# A nanobody against an Enterococcus PTS EIIB domain

The surface this nanobody covers has an exposed loop with aromatic side chains, a short strand, and helical stretches bearing lysine and glutamine. It belongs to a PTS EIIB type-3 domain-containing protein from Enterococcus.

Target sequence: MSIQNVLLLQEHPFKWNSPPRILANILKGEFDSNHLRIKVADYQKLKQQKVSANLILIEPTAKYLKPHVERLYGNQAKVEVMELNAYTALNAPLLIQQIQENLT

Starting nanobody: EVQLVESGGGLVQPGGSLRLSCAASGYTSSIYSVGWYRQAPGKGREFVAAILNDGSTYYADSVKGRFTISRDNSKNTVYLQMNSLRAEDTAVYYCAAELLDDWDIDYWGQGTQVTVSS

Co-folded model of the target and the binder:
């Protein structure tokens, strides 16, 4: 079984109390057996260091980044905006549903 | 691996100033960012300020105009100058480092207490 890499992308480099960071920690605790690898990064780091990703979910407050991320990763990763309700409510089940729908 | 040691905390009156230091050692050439976080009793840890390897700085809204983050590369040390301190700034302050090839904040200091009280 192949490992699926999911990157939660935030606009700015402060991660501790951000919704992407909180959601990533919840998902890592719940889904290790699903062959998912969850990472969080900001856009500036993504430009400096390439990472392997199958799905990139951009935080809704930075949805303008989608075409930029697609230019960097569009031929190797599906690029989507994170579901607003998952983001605002820190709803990990809804986020995992979005992840599952966008992976093969 | 990177080790971080904070210093400079203490007791100060409202309106006063403190400078926190975060000294880094180990594999410091790969550091992408150094940030300051704080945790008040009974609250979650929150972002305060960060400086990136390119010199860009970021601040939480609650500290903009009062706090300044800076770096001395010759000492591998990041500073947080805290001016116009308020009671709500009372917390344990932690520095944290993120590496270029690591996509999470992995390295934390032990924390330094800042208490603002009259």
């Amino acid at each position: 079984m192949s490992i699926q890499n999911v990157l939660l992308l935030q606009e700015h480099p402060f991660k501790w109390n951000s919704p992407p960071r909180i959601l990533a920690n919840i998902l890592k605790g719940e889904f290790d057996s699903n062959h998912l690898r969850i990472k969080v990064a900001d856009y500036q780091k993504l430009k400096q260091q390439k990472v392997s990703a199958n799905l990139i979910l951009i935080e809704p407050t930075a949805k303008y980044l989608k075409p930029h991320v697609e230019r960097l990763y569009g031929n190797q990763a599906k690029v989507e905006v994170m579901e607003l309700n998952a983001y605002t409510a820190l709803n990990a089940p809804l986020l995992i549903q979005q992840i599952q729908e966008n992976l093969t | 691996e990177v080790q971080l040691v904070e210093s400079g905390g203490g007791l100060v009156q409202p309106g006063g100033s403190l400078r926190l230091s975060c000294a880094a050692s180990g594999y410091t050439s790969s550091i992408y960012s150094v940030g300051w976080y704080r945790q008040a009793p009974g609250k979650g840890r929150e972002f305060v300020a960060a400086i990136l390897n390119d010199g860009s700085t970021y601040y939480a809204d609650s500290v903009k105009g009062r706090f300044t983050i800076s770096r001395d590369n010759s000492k591998n040390t990041v500073y947080l100058q805290m001016n116009s301190l308020r009671a709500e700034d009372t917390a344990v302050y932690y520095c944290a480092a993120e590496l270029l090839d690591d996509w999470d904040i992995d390295y934390w200091g032990q924390g330094t207490q800042v208490t603002v009280s009259s």

Numbering runs sequentially along each chain and follows no antibody scheme. All structures and changes in binding described here are computed, and none has been checked by measurement. Each candidate is built on the running best, initially the starting nanobody, and compared with it.

## The helix from target Gln44 to Gln48

The first candidate is p.Tyr32Phe + p.Tyr58Phe. In CDR1, Tyr32 lies against the target helix and hydrogen-bonds to Asp42 and the Lys45 backbone, while Tyr58 in CDR2 rests on target Pro13. The pair is expected to reduce affinity. No reliable binding arrangement emerges. Both rings lose a hydroxyl, which plausibly matters more at position 32, given its hydrogen bonds.

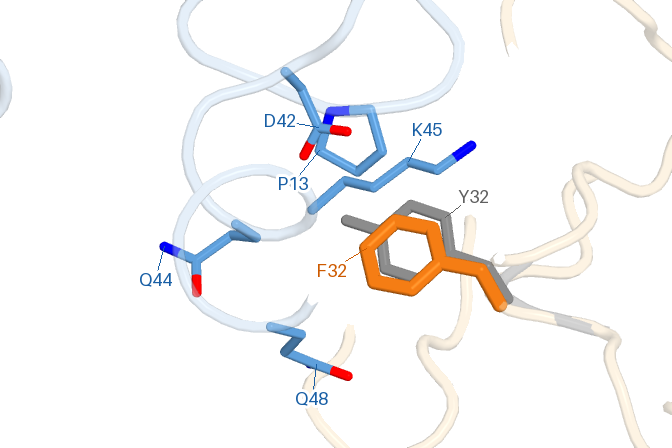
The p.Tyr32Phe swap near target Asp42, Gln44, Lys45 and Gln48, with the old side chain gray, the new one orange and target residues blue. Each close-up shows one of several predicted models, with close polar atoms joined by dashes; a bond that most other predictions lack is treated as absent in the text.

In p.Ser29Phe + p.Asn53Trp + p.Leu99Gly, the serine has no lasting target contact, Asn53 hydrogen-bonds to target Gln48, and the Leu99 backbone bonds to target Lys45. This candidate comes out behind in the prediction. Its placement is uncertain, though glycine might loosen CDR3 where the backbone meets the lysine.

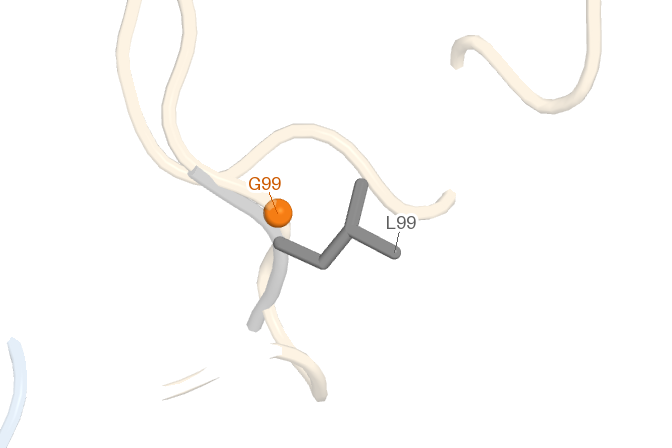
The p.Leu99Gly swap, with no target residue near enough to draw.

Next, p.Ser33Ala + p.Asn53Trp + p.Leu100Phe replaces a serine with no steady partner and two residues that meet target Gln48, Asn53 by a hydrogen bond and Leu100 by packing. The modelled interaction gets weaker. Ala33 and binder Ala50 reach target Phe14, but Trp53 merely leans on Gln48, Phe100 only grazes the helix, and binder Tyr32 leaves Gln48. Two new rings may fit this region awkwardly together.

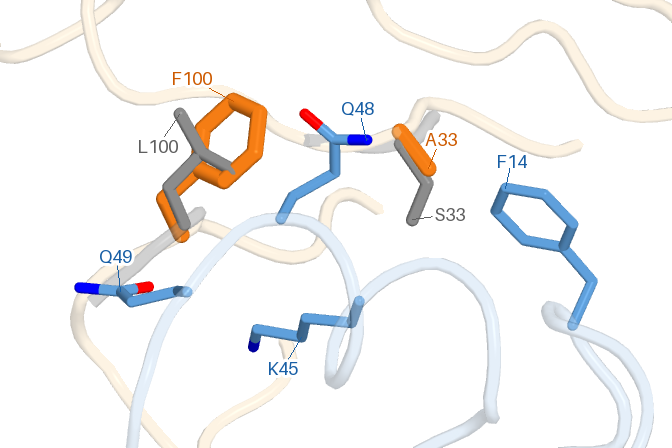
The p.Leu100Phe and p.Ser33Ala swaps with target Phe14, Lys45, Gln48 and Gln49.

The candidate p.Tyr32Met + p.Asp104Pro alters the tyrosine bonded to target Asp42 and Lys45, and an aspartate that forms a salt bridge with target Lys28. It is predicted to destabilize the complex greatly. There is no trustworthy structure to inspect, but methionine cannot supply the hydroxyl's bonds, and proline may distort CDR3.

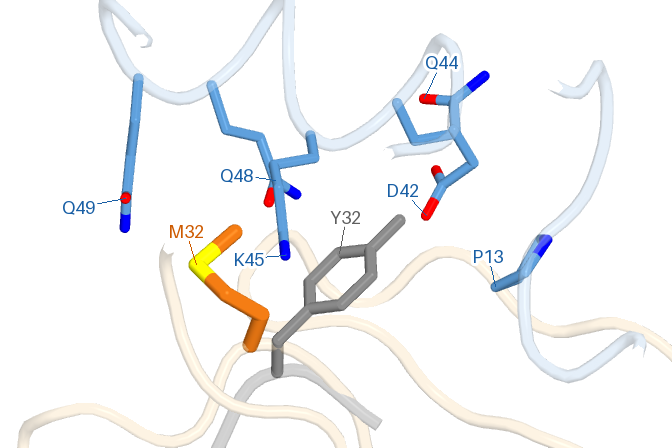
The p.Tyr32Met swap beside target Asp42, Gln44, Lys45 and Gln48.

## The strand around target Val40 and the rim of the site

With p.Leu52Ile + p.Trp103Thr, the residues replaced are a leucine on target Pro13 and a tryptophan spread across target Lys39, Ala41, Lys45, Leu46, Gln49 and Val51. Predicted binding stays about the same, and the running best stands. Ile52 keeps Pro13 and adds Gln44, Thr103 touches Val40, and the binder's Asp102 backbone loses its bond to Lys45. The contacts do not explain why so much packing can be spared.

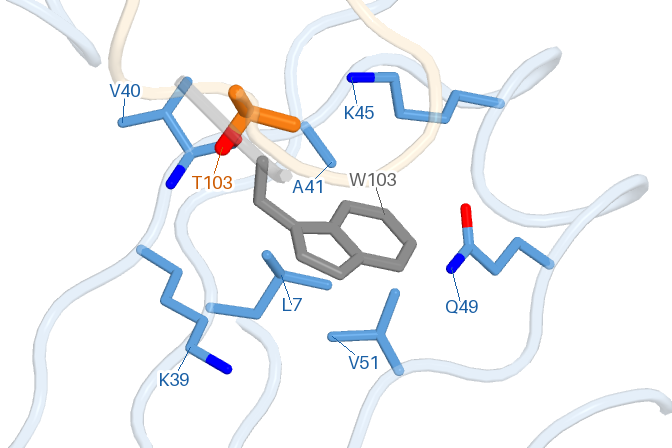
The p.Trp103Thr swap among target Lys39, Val40, Ala41, Lys45, Gln49 and Val51.

The combination p.Asn53Gln + p.Leu99Ile + p.Trp103Tyr changes that same tryptophan, along with the side chain bonded to target Gln48 and the residue whose backbone holds target Lys45. It is predicted to diminish binding sharply. The nanobody cannot be placed with confidence, so these chemically conservative swaps leave no clear culprit.

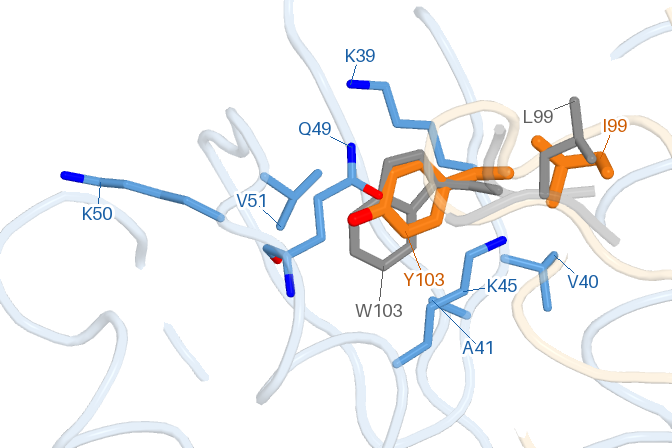
The p.Trp103Tyr and p.Leu99Ile swaps near target Lys39, Val40, Ala41, Lys45 and Val51.

In p.Ser33Ala + p.Asn53Trp + p.Ser56Asp, neither serine has a steady partner, and Asn53 bonds to target Gln48. The candidate comes out far behind in the prediction, without a dependable structure. It shares two swaps with an earlier candidate that lost less ground, so the new charge is a suspect, although the two also differ at position 100.

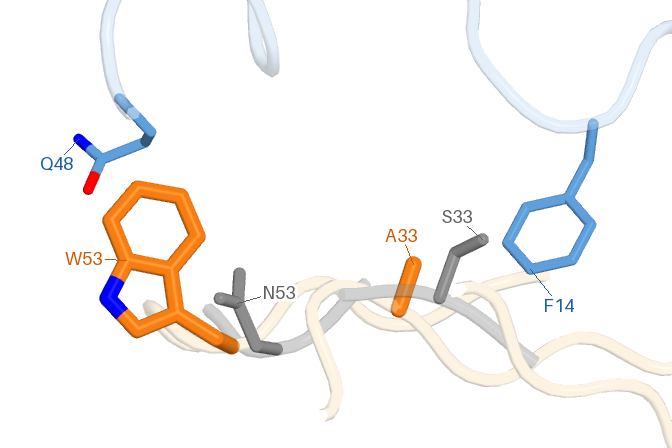
The p.Asn53Trp and p.Ser33Ala swaps with target Phe14 and Gln48.

## The loop from target Pro13 to Asn17 and its neighbours

The candidate p.Tyr58Lys + p.Ile105Gly replaces the ring on target Pro13 and a CDR3 isoleucine with no persistent contact. The modelled interaction gets much stronger, and this becomes the running best.

Lys58 lies against target Phe14, as binder Ala50 and Leu52 now do, and binder Asp54 bonds to target Gln44. Gly105 has no steady partner, and the binder gives up its Asp104 salt bridge to Lys28 and its Trp108 contact with Trp16. Lysine's flexible hydrocarbon stem may help CDR2 close around Phe14, or glycine may let CDR3 settle, but neither swap is tested alone.

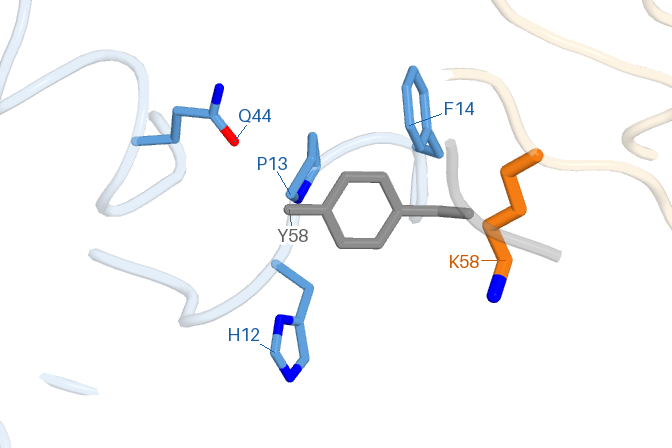
The p.Tyr58Lys swap beside target His12, Pro13, Phe14 and Gln44.

In p.Ala50Thr + p.Leu99Ala, the alanine sits on target Phe14 and the leucine's backbone bonds to target Lys45. The pair is expected to reduce affinity substantially. Thr50 touches both Phe14 and Trp16, and Ala99 keeps the backbone bond, but the nanobody shifts. Binder Tyr32 and Asp102 lose their bonds to Lys45, and binder Glu98 loses a salt bridge with target Arg21. Crowding at 50 or reduced loop support at 99 could be responsible.

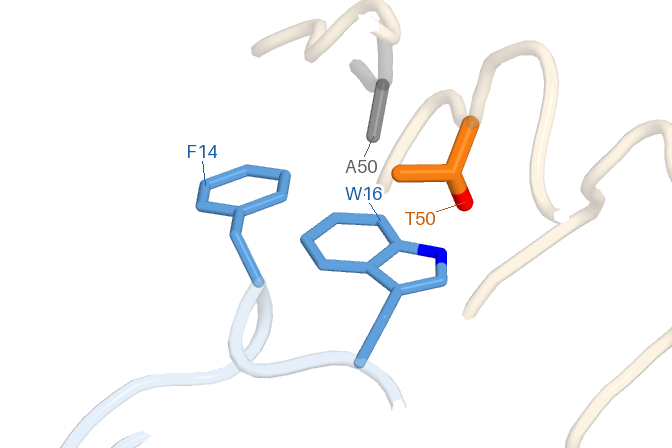
The p.Ala50Thr swap next to target Phe14 and Trp16.

Next comes p.Leu52Phe + p.Trp103Met. Leu52 covers target Pro13 and Phe14, while Trp103 spans strand and helix and now pairs backbone to backbone with target Val40. The prediction puts this candidate far behind and gives no convincing placement. Since position 103 has tolerated threonine, a phenyl ring crowding the target loop is a plausible cause.

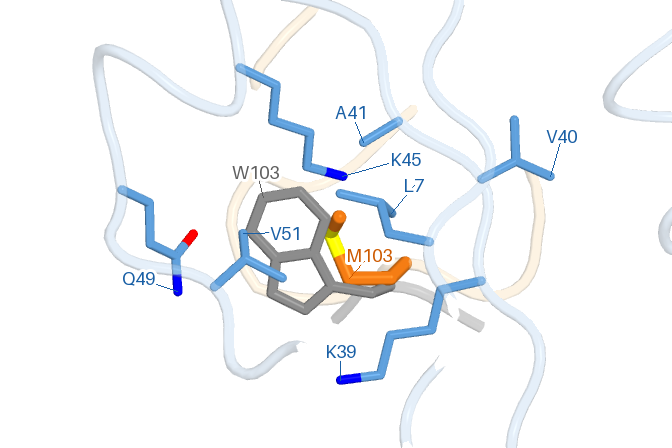
The p.Trp103Met swap among target Lys39, Val40, Ala41, Lys45 and Val51.

The candidate p.Val34Met + p.Asp54Thr + p.Leu99Ile changes a valine without steady target contact, the aspartate bonded to target Gln44, and the leucine whose backbone meets target Lys45. It is predicted to boost binding, and all three swaps are carried forward. Met34 stays clear of the target, Thr54 just brushes Gln48, and Ile99 preserves the backbone bond. Elsewhere, binder Ser33 meets Phe14, Tyr37 bonds to the Phe14 backbone, and Trp108 returns to Trp16. The benefit seems indirect, perhaps a better seating on the target loop.

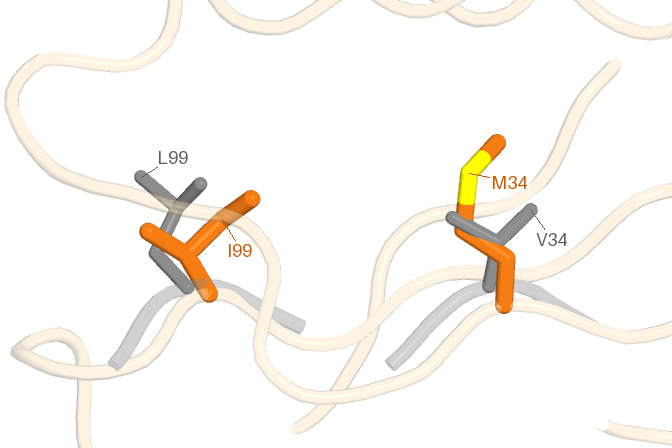
The p.Leu99Ile and p.Val34Met swaps, with no target residue within drawing range.

## CDR3 and the target's charged surface

In the running best, binder Leu100 rests on target Gln49, and Asp104 has a backbone bond to target Lys28 and a salt bridge with target Arg37. Applying p.Leu100Trp + p.Asp104Asn is predicted to destabilize the complex markedly. Trp100 spreads over Lys45, Gln48 and Gln49, but Asn104 scarcely reaches Lys28, and binder Ser33 and Tyr37 lose their new links to Phe14. Added contact on the helix may come at the expense of the target loop.

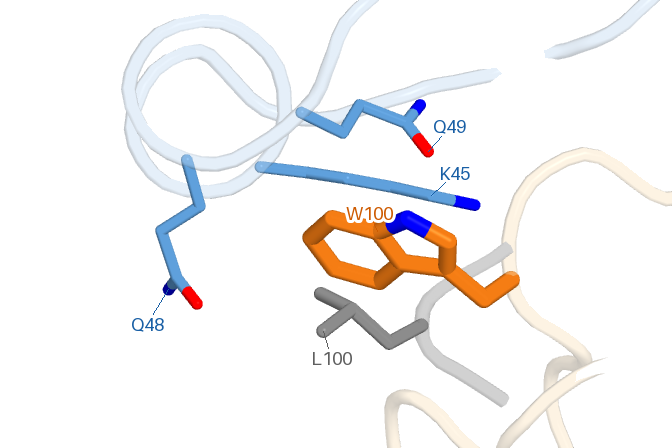
The p.Leu100Trp swap against target Lys45, Gln48 and Gln49.

The candidate p.Lys58Ser + p.Leu100Arg + p.Asp102Tyr replaces the lysine on target Phe14 and near Lys15, the leucine on Gln49, and an aspartate whose backbone bonds to Lys45. The modelled interaction gets much weaker. Ser58 keeps Phe14, and Arg100 makes only glancing contact. Tyr102 occupies much of the surface that binder Trp103 covered, the nanobody shifts, and the Trp103 backbone parts from target Val40. The two rings probably compete for one site.

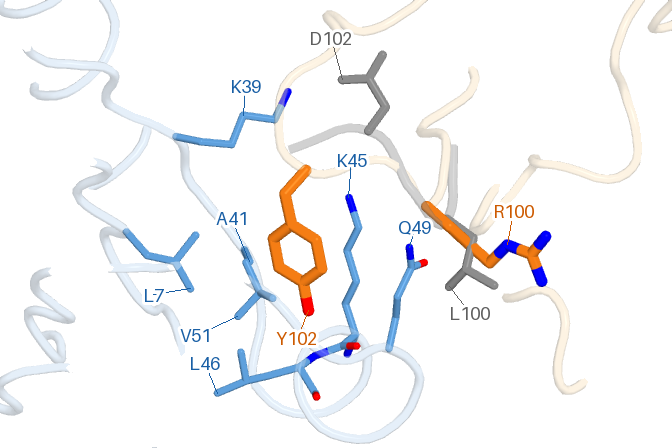
The p.Asp102Tyr and p.Leu100Arg swaps near target Leu7, Ala41, Lys45, Gln49 and Val51.

In p.Gly35Lys + p.Glu98Leu + p.Gly105Asp, Gly35 skims target Trp16 and Gly105 skims Arg21 and Val40. Glu98 forms salt bridges with target Arg21 and Lys45, despite lying near the negative Asp42. These swaps are expected to reduce affinity greatly. No credible complex results, possibly because leucine cannot pair with those positive charges and the glycine sites offer little room.

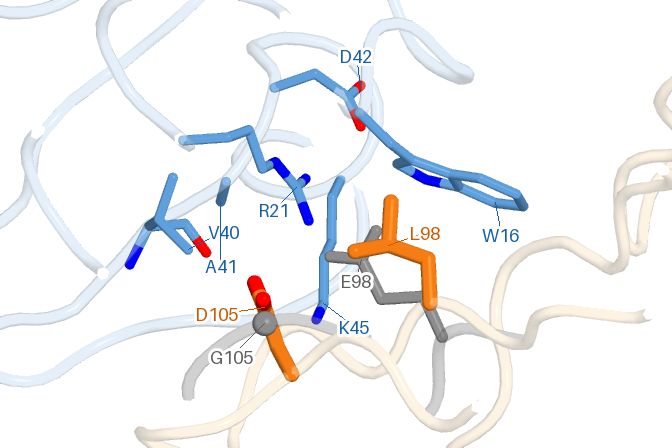
The p.Glu98Leu and p.Gly105Asp swaps laid onto the running best's pose, near target Trp16, Arg21, Val40, Asp42 and Lys45.

The same glutamate changes in p.Ala96Phe + p.Glu98Tyr + p.Asp101His, together with an alanine on target Trp16 and an aspartate at the fringe of Gln49. Binding is predicted to diminish steeply, and the placement is again uncertain. Losing the charge at 98 is common to both candidates, though Phe96 could also crowd Trp16.

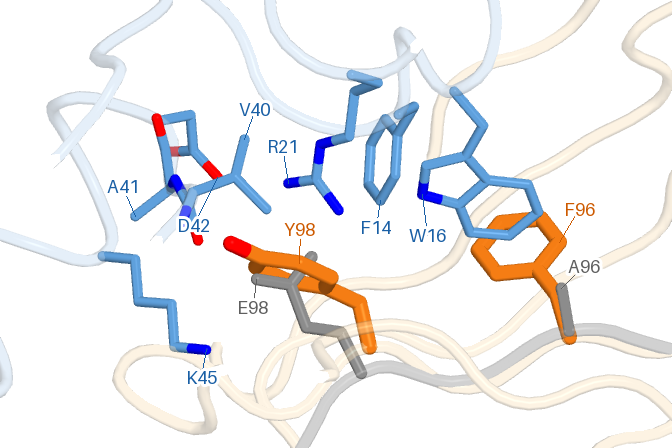
The p.Glu98Tyr and p.Ala96Phe swaps overlaid on the running best's pose, near target Phe14, Trp16, Arg21, Asp42 and Lys45.

## Target Gln48, Gln49 and Lys28

The pair p.Asn53Trp + p.Leu100Trp replaces the residues that bond to target Gln48 and rest on Gln49. It comes out about level in the prediction and is not kept. Both rings touch Gln48, with Trp100 also covering Lys45 and Gln49. The binder's Asp101 backbone gains a bond to Gln49, while Tyr32 leaves Gln48. Gains and losses seem to cancel, so tryptophan is tolerable at both positions in this setting.

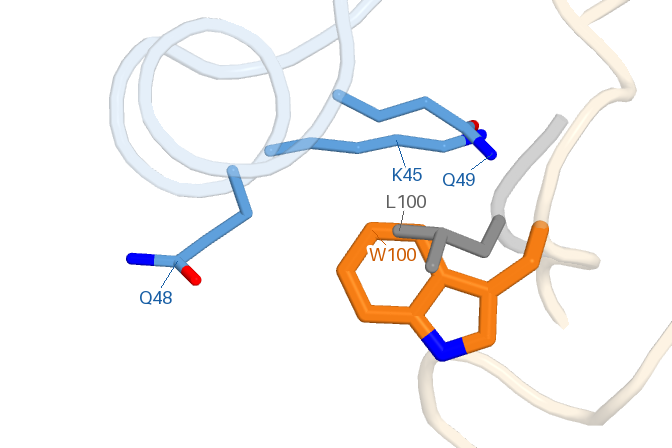
The p.Leu100Trp swap alongside target Lys45, Gln48 and Gln49.

In p.Ser33Ala + p.Asp104Asn, the serine touches target Phe14, and the aspartate engages target Lys28 through its backbone and Arg37 through its charge. The pair is expected to enhance affinity and joins the running best. Ala33 touches both Phe14 and Trp16, and Asn104 keeps the backbone bond without the salt bridge. Framework Tyr37 and Arg45 gain bonds to target Asn17. A methyl group plausibly suits the aromatic loop, but both swaps have also appeared in losing candidates, so context matters.

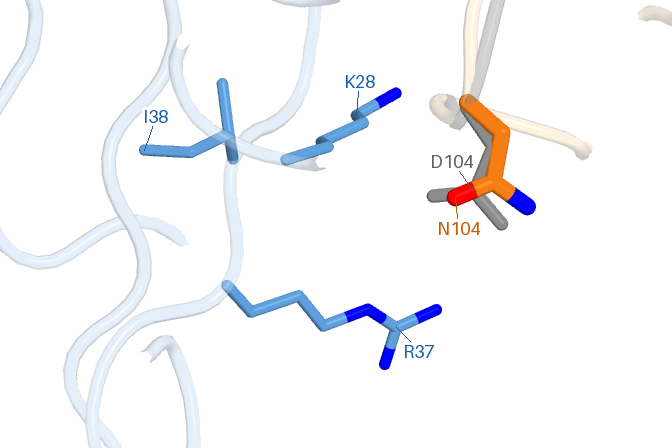
The p.Asp104Asn swap near target Lys28, Arg37 and Ile38.

The candidate p.Leu100Gln + p.Trp103Val + p.Asn104Trp alters the residues on target Gln49, across the strand and helix, and bonded to Lys28. It comes out far behind in the prediction. Gln100 bonds to Gln48 and Gln49, Val103 keeps the Val40 backbone pairing with less packing, and Trp104 lies on Ala24, Asn25, Lys28 and Ile38. Yet the framework loses its bonds to target Asn17 and the Trp16 backbone, suggesting that the remodelled CDR3 draws it off the loop.

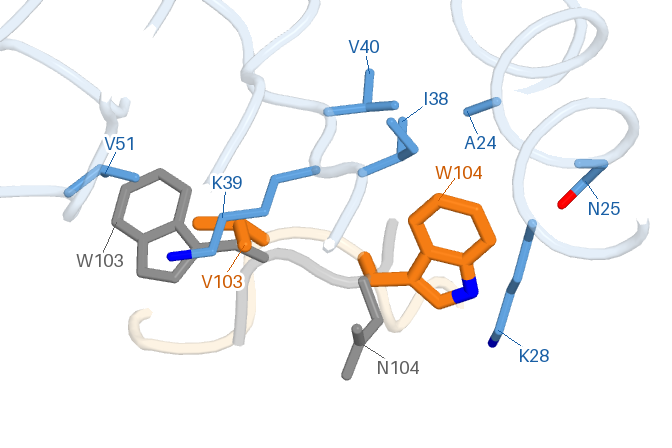
The p.Trp103Val and p.Asn104Trp swaps with target Ala24, Asn25, Lys28, Ile38, Lys39, Val40 and Val51.

In p.Ala97Ser + p.Asp102Glu, the alanine lightly touches target Trp16 and the aspartate's backbone bonds to target Lys45. The modelled interaction gets weaker. Both contacts persist, although binder Glu98 no longer lies snugly against Lys45. That small change does little to explain the result.

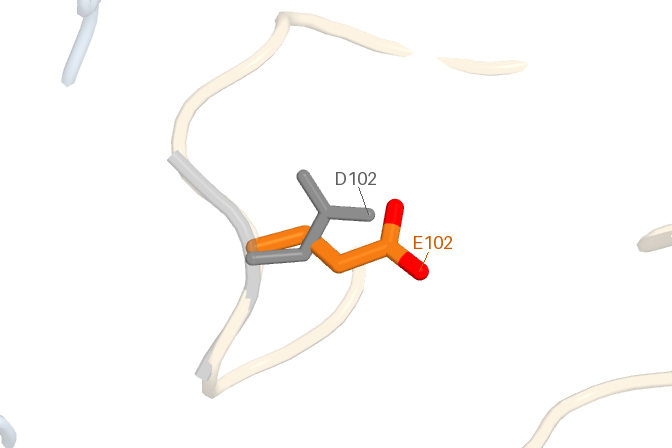
The p.Asp102Glu swap, with no target residue close enough to show.

## The whole interface

The best design overall carries p.Ser33Ala + p.Val34Met + p.Asp54Thr + p.Tyr58Lys + p.Leu99Ile + p.Asp104Asn + p.Ile105Gly. It comes out far ahead of the start in the prediction, with a confidently modelled interface.

Final nanobody: EVQLVESGGGLVQPGGSLRLSCAASGYTSSIYAMGWYRQAPGKGREFVAAILNTGSTKYADSVKGRFTISRDNSKNTVYLQMNSLRAEDTAVYYCAAEILDDWNGDYWGQGTQVTVSS

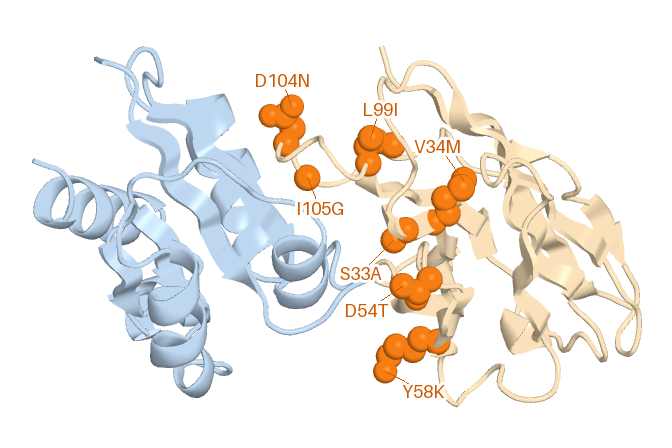
The final complex, with the target pale blue, the binder pale orange and side chains that differ from the start as orange spheres.

The predictions favor, above all, a close fit around target Phe14 and Trp16, since every accepted candidate adds contact to that loop. The binder supplies small side chains at 33, 50 and 96, aliphatic surface from Leu52 and Lys58, and framework rings at 37, 47 and 108. Tyr37 and the Arg45 backbone add hydrogen bonds to target Asn17.

Around the target helix, they favor keeping binder Tyr32 for its bonds to Asp42 and Lys45, and an acidic residue at 98 between Arg21 and Lys45. The CDR3 backbone also carries the interface, bonding to Lys45 from positions 99 and 102, to Val40 from 103, and to Lys28 from 104. Position 104 needs no charge, and the broad packing of Trp103 is replaceable in at least one combination.

The predictions argue against added bulk beside the aromatic loop, a ring at 102 competing with Trp103, and larger side chains near Gln48 and Gln49, which at best break even. Because every candidate combines swaps, these preferences remain inferences. Together they favor edits that preserve the hold on the target loop and helix at once.